# Swapping side chains on a nanobody against a GP-PDE domain protein

Our target is a GP-PDE domain-containing protein from Gammaproteobacteria: MSKAPLTPPPGPLNADQLVAHRGWRNRYPENTLLAVNGAIDAGARHIEIDIQFTADAEVVVFHDRNLLRMCEVDLDIYSLSFADLRQFKVTSAQRLGSHDTDTHISSLREVGALVACHPDVTLYIEIKKDILDHFSSEQTLAALAEALPELRPRVVLISFDYAILHHAAALGWRVGPVLCEWHDLDTPTLFPANPDCLFLDREQIPLDARLDALPFNCVVYEIGSRDAALDWLARGAAKVETYYIGEMLMALED

Our binder, a nanobody of 121 residues, starts as: QVQLVESGGGMVQPGGSLRLSCAASGFTVSDYIMSWVRRAPGKGPEWVSVITTSGDVTSYADSVEGRFTISRDNAKNTLYLQMNSLKPEDTALYYCARHGVGSPYRGLDYWGQGTQVTVSS

Folding the sequences together gives this model.
Amino acid sequence: MSKAPLTPPPGPLNADQLVAHRGWRNRYPENTLLAVNGAIDAGARHIEIDIQFTADAEVVVFHDRNLLRMCEVDLDIYSLSFADLRQFKVTSAQRLGSHDTDTHISSLREVGALVACHPDVTLYIEIKKDILDHFSSEQTLAALAEALPELRPRVVLISFDYAILHHAAALGWRVGPVLCEWHDLDTPTLFPANPDCLFLDREQIPLDARLDALPFNCVVYEIGSRDAALDWLARGAAKVETYYIGEMLMALED
Amino acid sequence: QVQLVESGGGMVQPGGSLRLSCAASGFTVSDYIMSWVRRAPGKGPEWVSVITTSGDVTSYADSVEGRFTISRDNAKNTLYLQMNSLKPEDTALYYCARHGVGSPYRGLDYWGQGTQVTVSS
Repeated sequence: MSKAPLTPPPGPLNADQLVAHRGWRNRYPENTLLAVNGAIDAGARHIEIDIQFTADAEVVVFHDRNLLRMCEVDLDIYSLSFADLRQFKVTSAQRLGSHDTDTHISSLREVGALVACHPDVTLYIEIKKDILDHFSSEQTLAALAEALPELRPRVVLISFDYAILHHAAALGWRVGPVLCEWHDLDTPTLFPANPDCLFLDREQIPLDARLDALPFNCVVYEIGSRDAALDWLARGAAKVETYYIGEMLMALED
Repeated sequence: QVQLVESGGGMVQPGGSLRLSCAASGFTVSDYIMSWVRRAPGKGPEWVSVITTSGDVTSYADSVEGRFTISRDNAKNTLYLQMNSLKPEDTALYYCARHGVGSPYRGLDYWGQGTQVTVSS
């Protein structure tokens, strides 16, 4: 009579356990229509993007405050109109080895229109703290509502800024805090009362922590392999976030 | 036809000044974001400066900040680069270039032929 295993074998990895970090970043320039559409075509069910605002208050999909890393020009996005911003090329040619996927910066409205065509996709939108140096939380959330007509049930707003998430939750948005410091868990009132998820940096998580012991659906980000994803899921993560969405989903075909 | 023609280069001693001009034809220069780019001997291209369509926003590479000034004259459809306090490391072929997403190189879809700047004692 054999003993049961000390731990059950890891379950199969599936699309509902994966979040496409900035779209399919390993294949396309991050935070672009190409990257989001590539993730959808690969079978992603959960896609994360970052947003910023232009000087004329257009909501754009972009991670950095400065254009240097993605557009190779040292300009502050908050000093530019959307019309000017559209003239800059977004490239990852140094990382990807070609200019075949060079494109322009996308508006949130454009990404929202794409996602609206795919009803099984949830969009995770990170509100950068930089926005709040230039626009109020009221202005920020109003612009998001305007850019995403009728998409709200399929959107989760995420941020390191807990205050804007409290405001968003009061307005009926789905929210997911991005944990600033592990010890913030000791003060639950920092978070909105019923968040959809909690985003965690794998490097901040204590070695002995069980994520299924936390009262949250935890998403662990910066996960680069199938084996690492399975390990975090076995530790009680609900999802992992990865730049390698297409590669991970293609491995599931086996 | 879109064309960009740079001029105003030459030889100058360290600490000297030059003003580069870029005459544009086939498009209105104030409708586009415009840049200066340079290529030093044995090196790849280096972005130098940019000016937005409004003309109110400019930016510079760290190596030239405080010494170079980008400007334009809309009536003459001409872009300028005022270069002061020139150093030997500023020796390069200088190009003006227009931004556009359809370009294969750094979003710069049209380039002039360049004007040579040589700074030597």

The site to keep in mind runs through target loop residues E72 to L75, a partly helical stretch from S79 to K89, and another loop at D102 to H104. It mixes charged and polar groups with hydrophobic side chains.

Nobody has measured binding here; every structure and outcome is a computed prediction. Numbering is sequential along each chain, with no antibody scheme. Each round is compared with the parent sequence, meaning the best design so far.

## Round 1: T52H/T53Y

We begin in the binder's CDR2, swapping two threonines for aromatic rings. The starting design has no reliable placement on the target, so their contacts are unknown. Given T52H/T53Y, the binder is predicted to bind worse. The variant cannot be placed reliably either, and we keep the parent sequence.

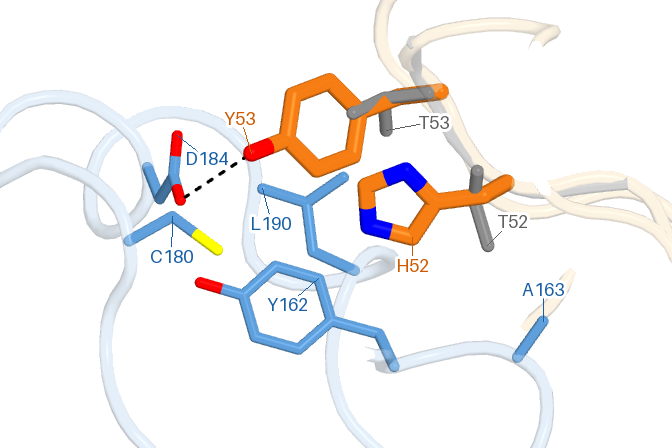
T52H/T53Y near target Y162, C180 and D184, with the old binder laid onto the new pose, old side chains gray, new ones orange and target residues blue. Dashes in these pictures mark polar contacts in a single prediction; only those that persist from model to model count as bonds in the text.

## Round 2: T52H/P104L

Now T52H comes with a leucine for the CDR3 proline, whose partners are also unknown. The predicted verdict is destabilizing for binding. Removing proline generally loosens a backbone, but without a dependable pose we cannot blame either swap.

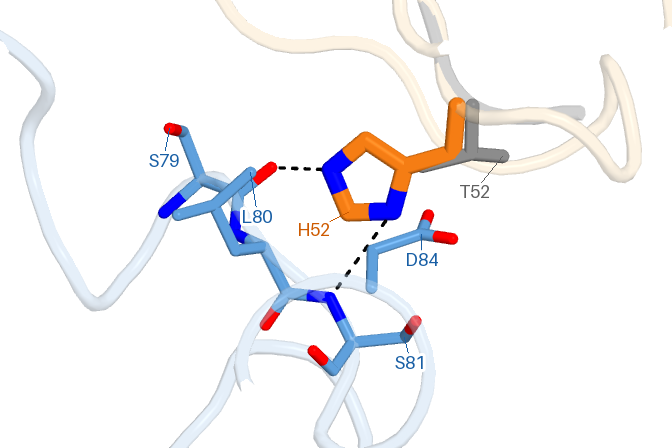
T52H near target S79, L80, S81 and D84, with the old binder laid onto the new pose.

## Round 3: G100H/Y105T

Within the unplaced CDR3, a glycine gains a ring and a tyrosine loses one. In the event of G100H/Y105T, predicted affinity decreases. No trustworthy contacts emerge. The loop may need glycine's flexibility, though this pair cannot establish that.

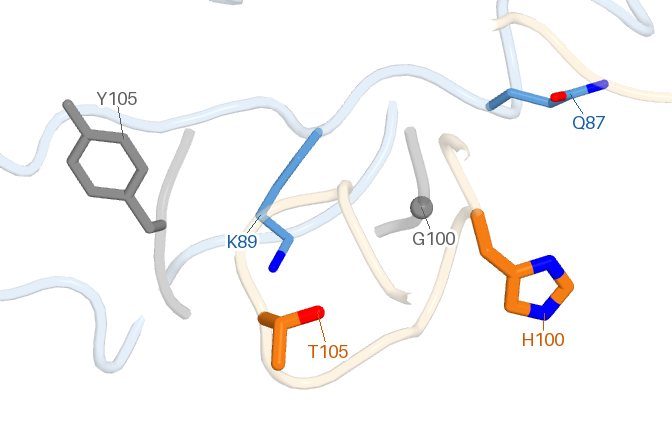
G100H/Y105T with target Q87 and K89.

## Round 4: D31K/I33S/T53H/R106N

These swaps span all three binding loops, at positions with no assigned contacts. They reverse one charge, remove another, shrink a hydrophobic residue and add a ring. With them, the binder is expected to bind less tightly. Its position stays uncertain, and so does the cause.

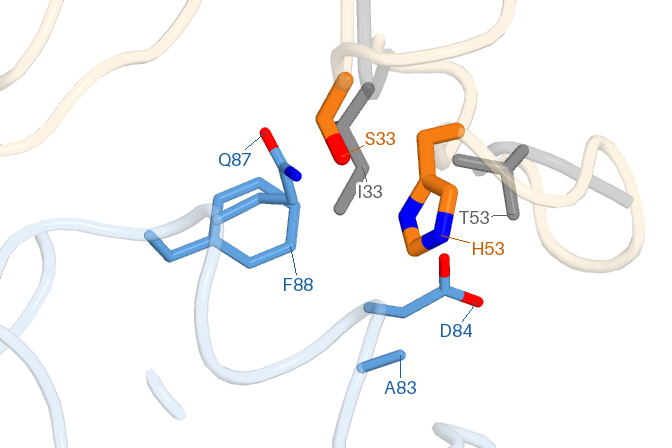
I33S/T53H with target A83, D84, Q87 and F88.

## Round 5: T53H/S103L

Here two small hydroxyl-bearing residues, partners unknown, become larger. If the binder is given T53H/S103L, the prediction is that it binds worse. There is no settled pose to inspect. Bulk at binder position 53 is a recurring suspect, but it always arrives in company.

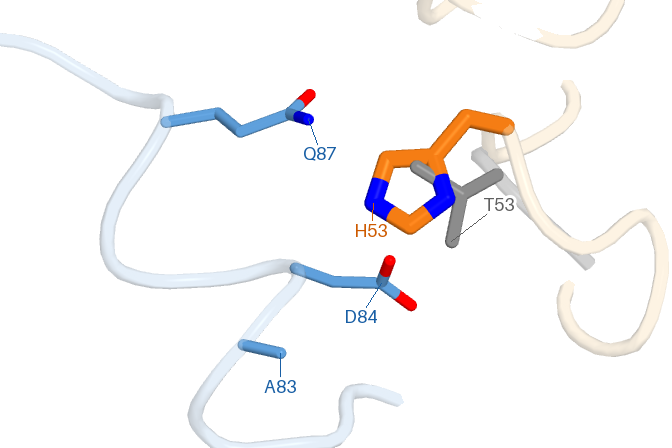
T53H with target A83, D84 and Q87.

## Round 6: H99V/V101Q

Back in CDR3, still without contacts to guide us, position 99 turns hydrophobic and position 101 turns polar. The computed verdict on this change is destabilizing for binding. The modelled complex is too uncertain to tell us why.

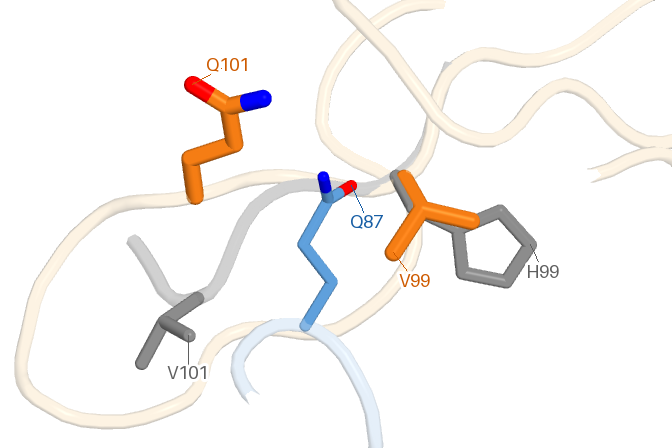
H99V/V101Q near target Q87, with the old binder laid onto the new pose.

## Round 7: Y32A/S59I/Y105R/R106S

This round removes two tyrosines, replaces a serine with isoleucine and shifts an arginine along CDR3. We cannot say what the old residues touch. With these swaps, modelled affinity falls. Again there is no credible placement to explain it.

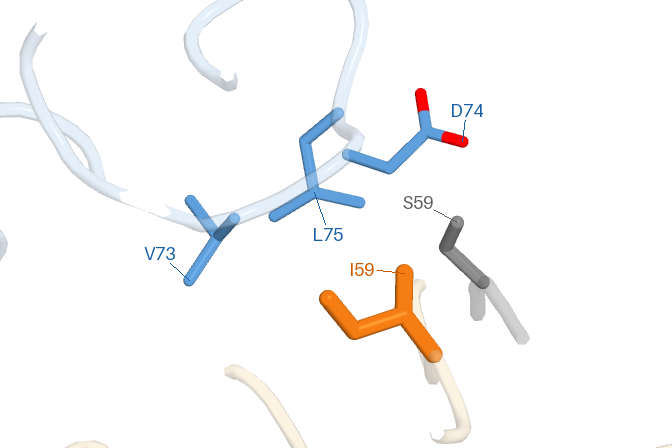
S59I with target V73, D74 and L75.

## Round 8: T52K/V101Y

Next, a long, positive lysine enters CDR2 and a tyrosine enters CDR3, replacing compact residues with undetermined contacts. With T52K/V101Y, the binder is expected to bind less tightly. Its pose is unresolved, and the starting design remains our parent sequence.

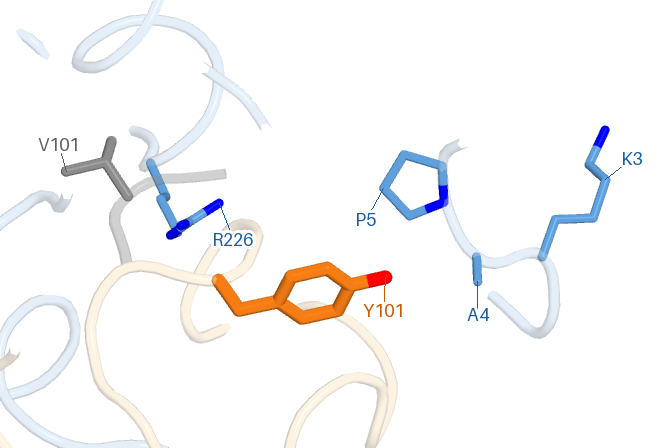
V101Y near target K3, A4, P5 and R226, with the old binder laid onto the new pose.

## Round 9: Y105D/R106S

Two large CDR3 neighbours, with no known partners, become smaller, and the loop becomes more negative. Given Y105D/R106S, the binder is predicted to bind the target better.

Neither new residue holds a consistent contact with the target, so direct contacts don't explain the gain. Perhaps the loop takes a more accommodating shape. This variant becomes the parent sequence.

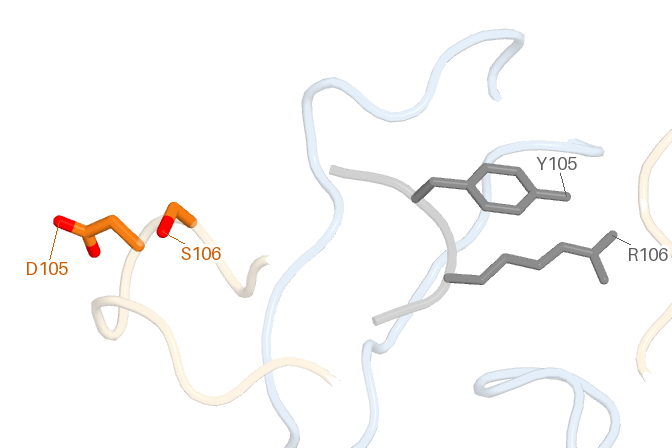
Y105D/R106S, with the old binder laid onto the new pose and no target residue close enough to draw.

## Round 10: Y32S/I33V

Now look at CDR1. Binder Y32 only grazes target Q87. Binder I33 rests against target D84, Q87 and F88, and its backbone hydrogen-bonds to Q87. Both side chains shrink, and the predicted verdict is strongly stabilizing for binding.

Notice that S32 and V33 keep the same contacts, so no new partner accounts for this large gain. Less bulk may let CDR1 sit more comfortably against the helix, but we cannot divide the credit. Both swaps carry forward.

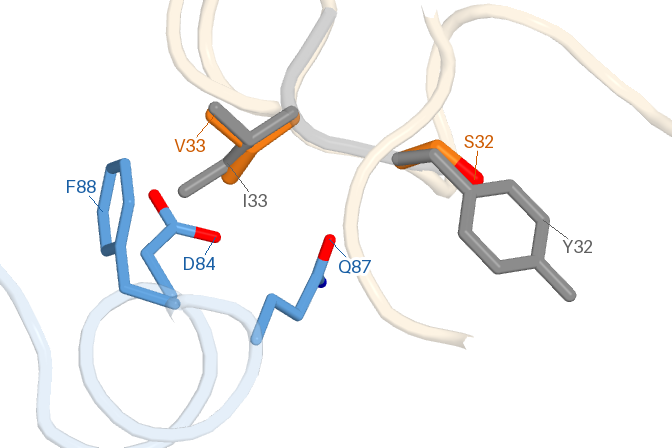
Y32S/I33V with target D84, Q87 and F88.

## Round 11: D105Y/S106R

This pair restores the original CDR3 alongside the trimmed CDR1. In the parent sequence, D105 has no persistent partner, while S106 brushes the target's K89, H99 and D102. In the event of D105Y/S106R, affinity is predicted to decrease.

Y105 finds no lasting contact, and R106 only skims target K89. Plausibly, this loop leaves the arginine near another positive charge with nothing to compensate. We keep D105 and S106.

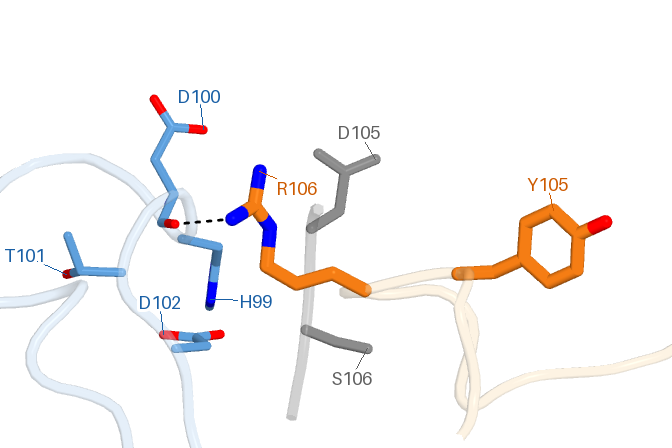
D105Y/S106R near target H99, D100, T101 and D102, with the old binder laid onto the new pose.

## Round 12: V50I/T52H/S59F/P104H

Binder V50 nestles against target V73, L75 and F88, and binder T52 lightly touches target L80 and D84. Binder S59 hydrogen-bonds to the backbone of target D74 and leans on L75, while binder P104 has no regular partner. With all four swapped, the binder is expected to bind far less tightly.

It also loses its reliable pose. Phenylalanine lacks serine's hydroxyl, and three enlarged CDR2 residues may crowd a surface that already fits closely. No single swap is isolated, and none is kept.

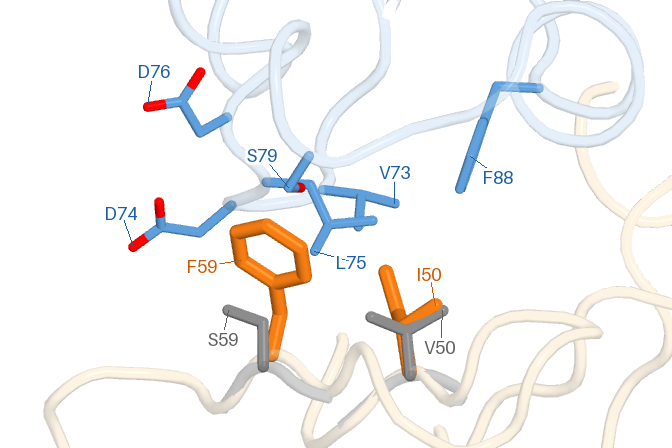
V50I/S59F near target V73, D74, L75 and F88, with the variant laid onto the earlier design's pose.

## Round 13: G102S/P104G/D105Y/S106R

The tyrosine and arginine return, now with two swaps that alter where CDR3 can bend. Beforehand, binder G102, P104 and D105 make no sustained contact, and S106 just reaches the target's K89, H99 and D102. If the binder is given this set, it is predicted to bind better.

Binder R106 now lies against target E72, forming a salt bridge and a hydrogen bond to its backbone. The backbone of binder S102 hydrogen-bonds to target K89, which binder G104 grazes. Elsewhere, binder V57 gains contact with target S79, and binder V101 with target D102 and T103, while binder W47 leaves target V73 and D74.

Compare round 11, which differs only in lacking G102S/P104G. That pair makes the difference, probably by reshaping the loop so that arginine can reach an acidic partner. All four swaps join the parent sequence.

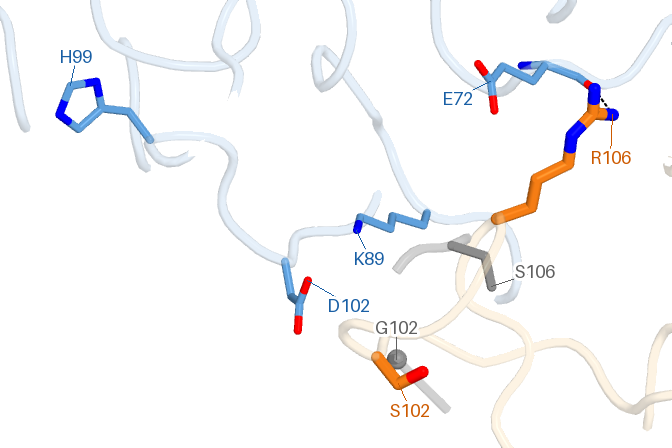
G102S/S106R with target E72, K89, H99 and D102.

## Round 14: V29F

In CDR1, a valine with no stable target contact becomes phenylalanine. The predicted verdict on V29F is stabilizing for binding.

F29 has no stable target contact either, so the benefit is presumably indirect. A phenylalanine here commonly tucks into a nanobody's core and may brace CDR1. We keep it.

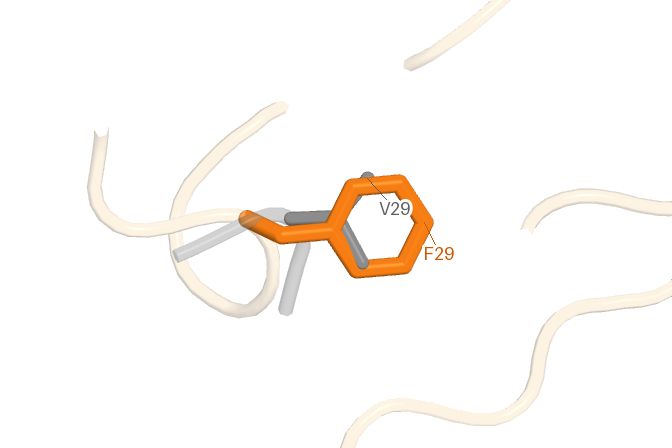
V29F, with no target residue close enough to draw.

## V29F/Y32S/I33V/G102S/P104G: what this target wants

The best design overall comes from round 14: QVQLVESGGGMVQPGGSLRLSCAASGFTFSDSVMSWVRRAPGKGPEWVSVITTSGDVTSYADSVEGRFTISRDNAKNTLYLQMNSLKPEDTALYYCARHGVSSGYRGLDYWGQGTQVTVSS

It is predicted to bind far better than the start, with a confidently modelled interface. Positions 105 and 106 end as they began.

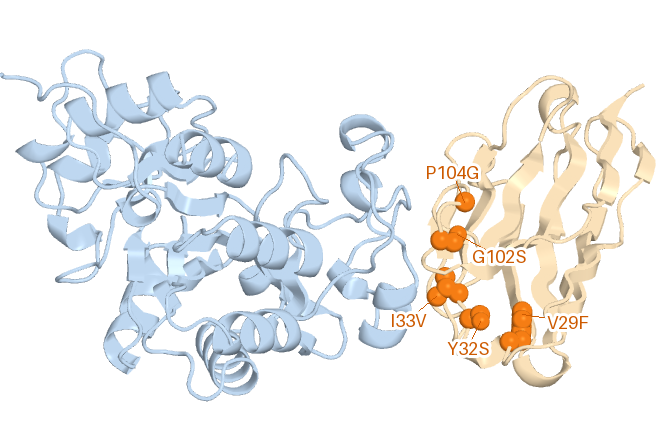
The whole final complex, with the target pale blue, the binder pale orange and side chains that differ from the start as orange spheres.

So what do the predictions favor? At the centre, they favor compact side chains around target Q87 and F88. Binder V33 and H99 rest on both, and binder V50 meets the hydrophobic target pair L75 and F88. The backbones of binder D31, V33 and G100 hydrogen-bond to Q87.

In CDR2, they favor small hydrogen-bonding residues: T53 for target D84, and S59 for the backbone of target D74. Binder V57 adds packing against target S79.

In CDR3, they favor a valine at 101 against target D102 to H104, with backbone hydrogen bonds from binder S102 to target K89 and from binder S103 to target D102. Arginine at 106 suits target E72 when serine at 102 and glycine at 104 accompany it. Away from the contact surface, they prefer phenylalanine to valine at 29.

They disfavor every tested variant that enlarges binder position 52, 53 or 59, or replaces H99, G100 or V101, although those swaps never come alone. The predictions therefore argue against crowding CDR2, and against adding a charge where the loop cannot bring it to a partner.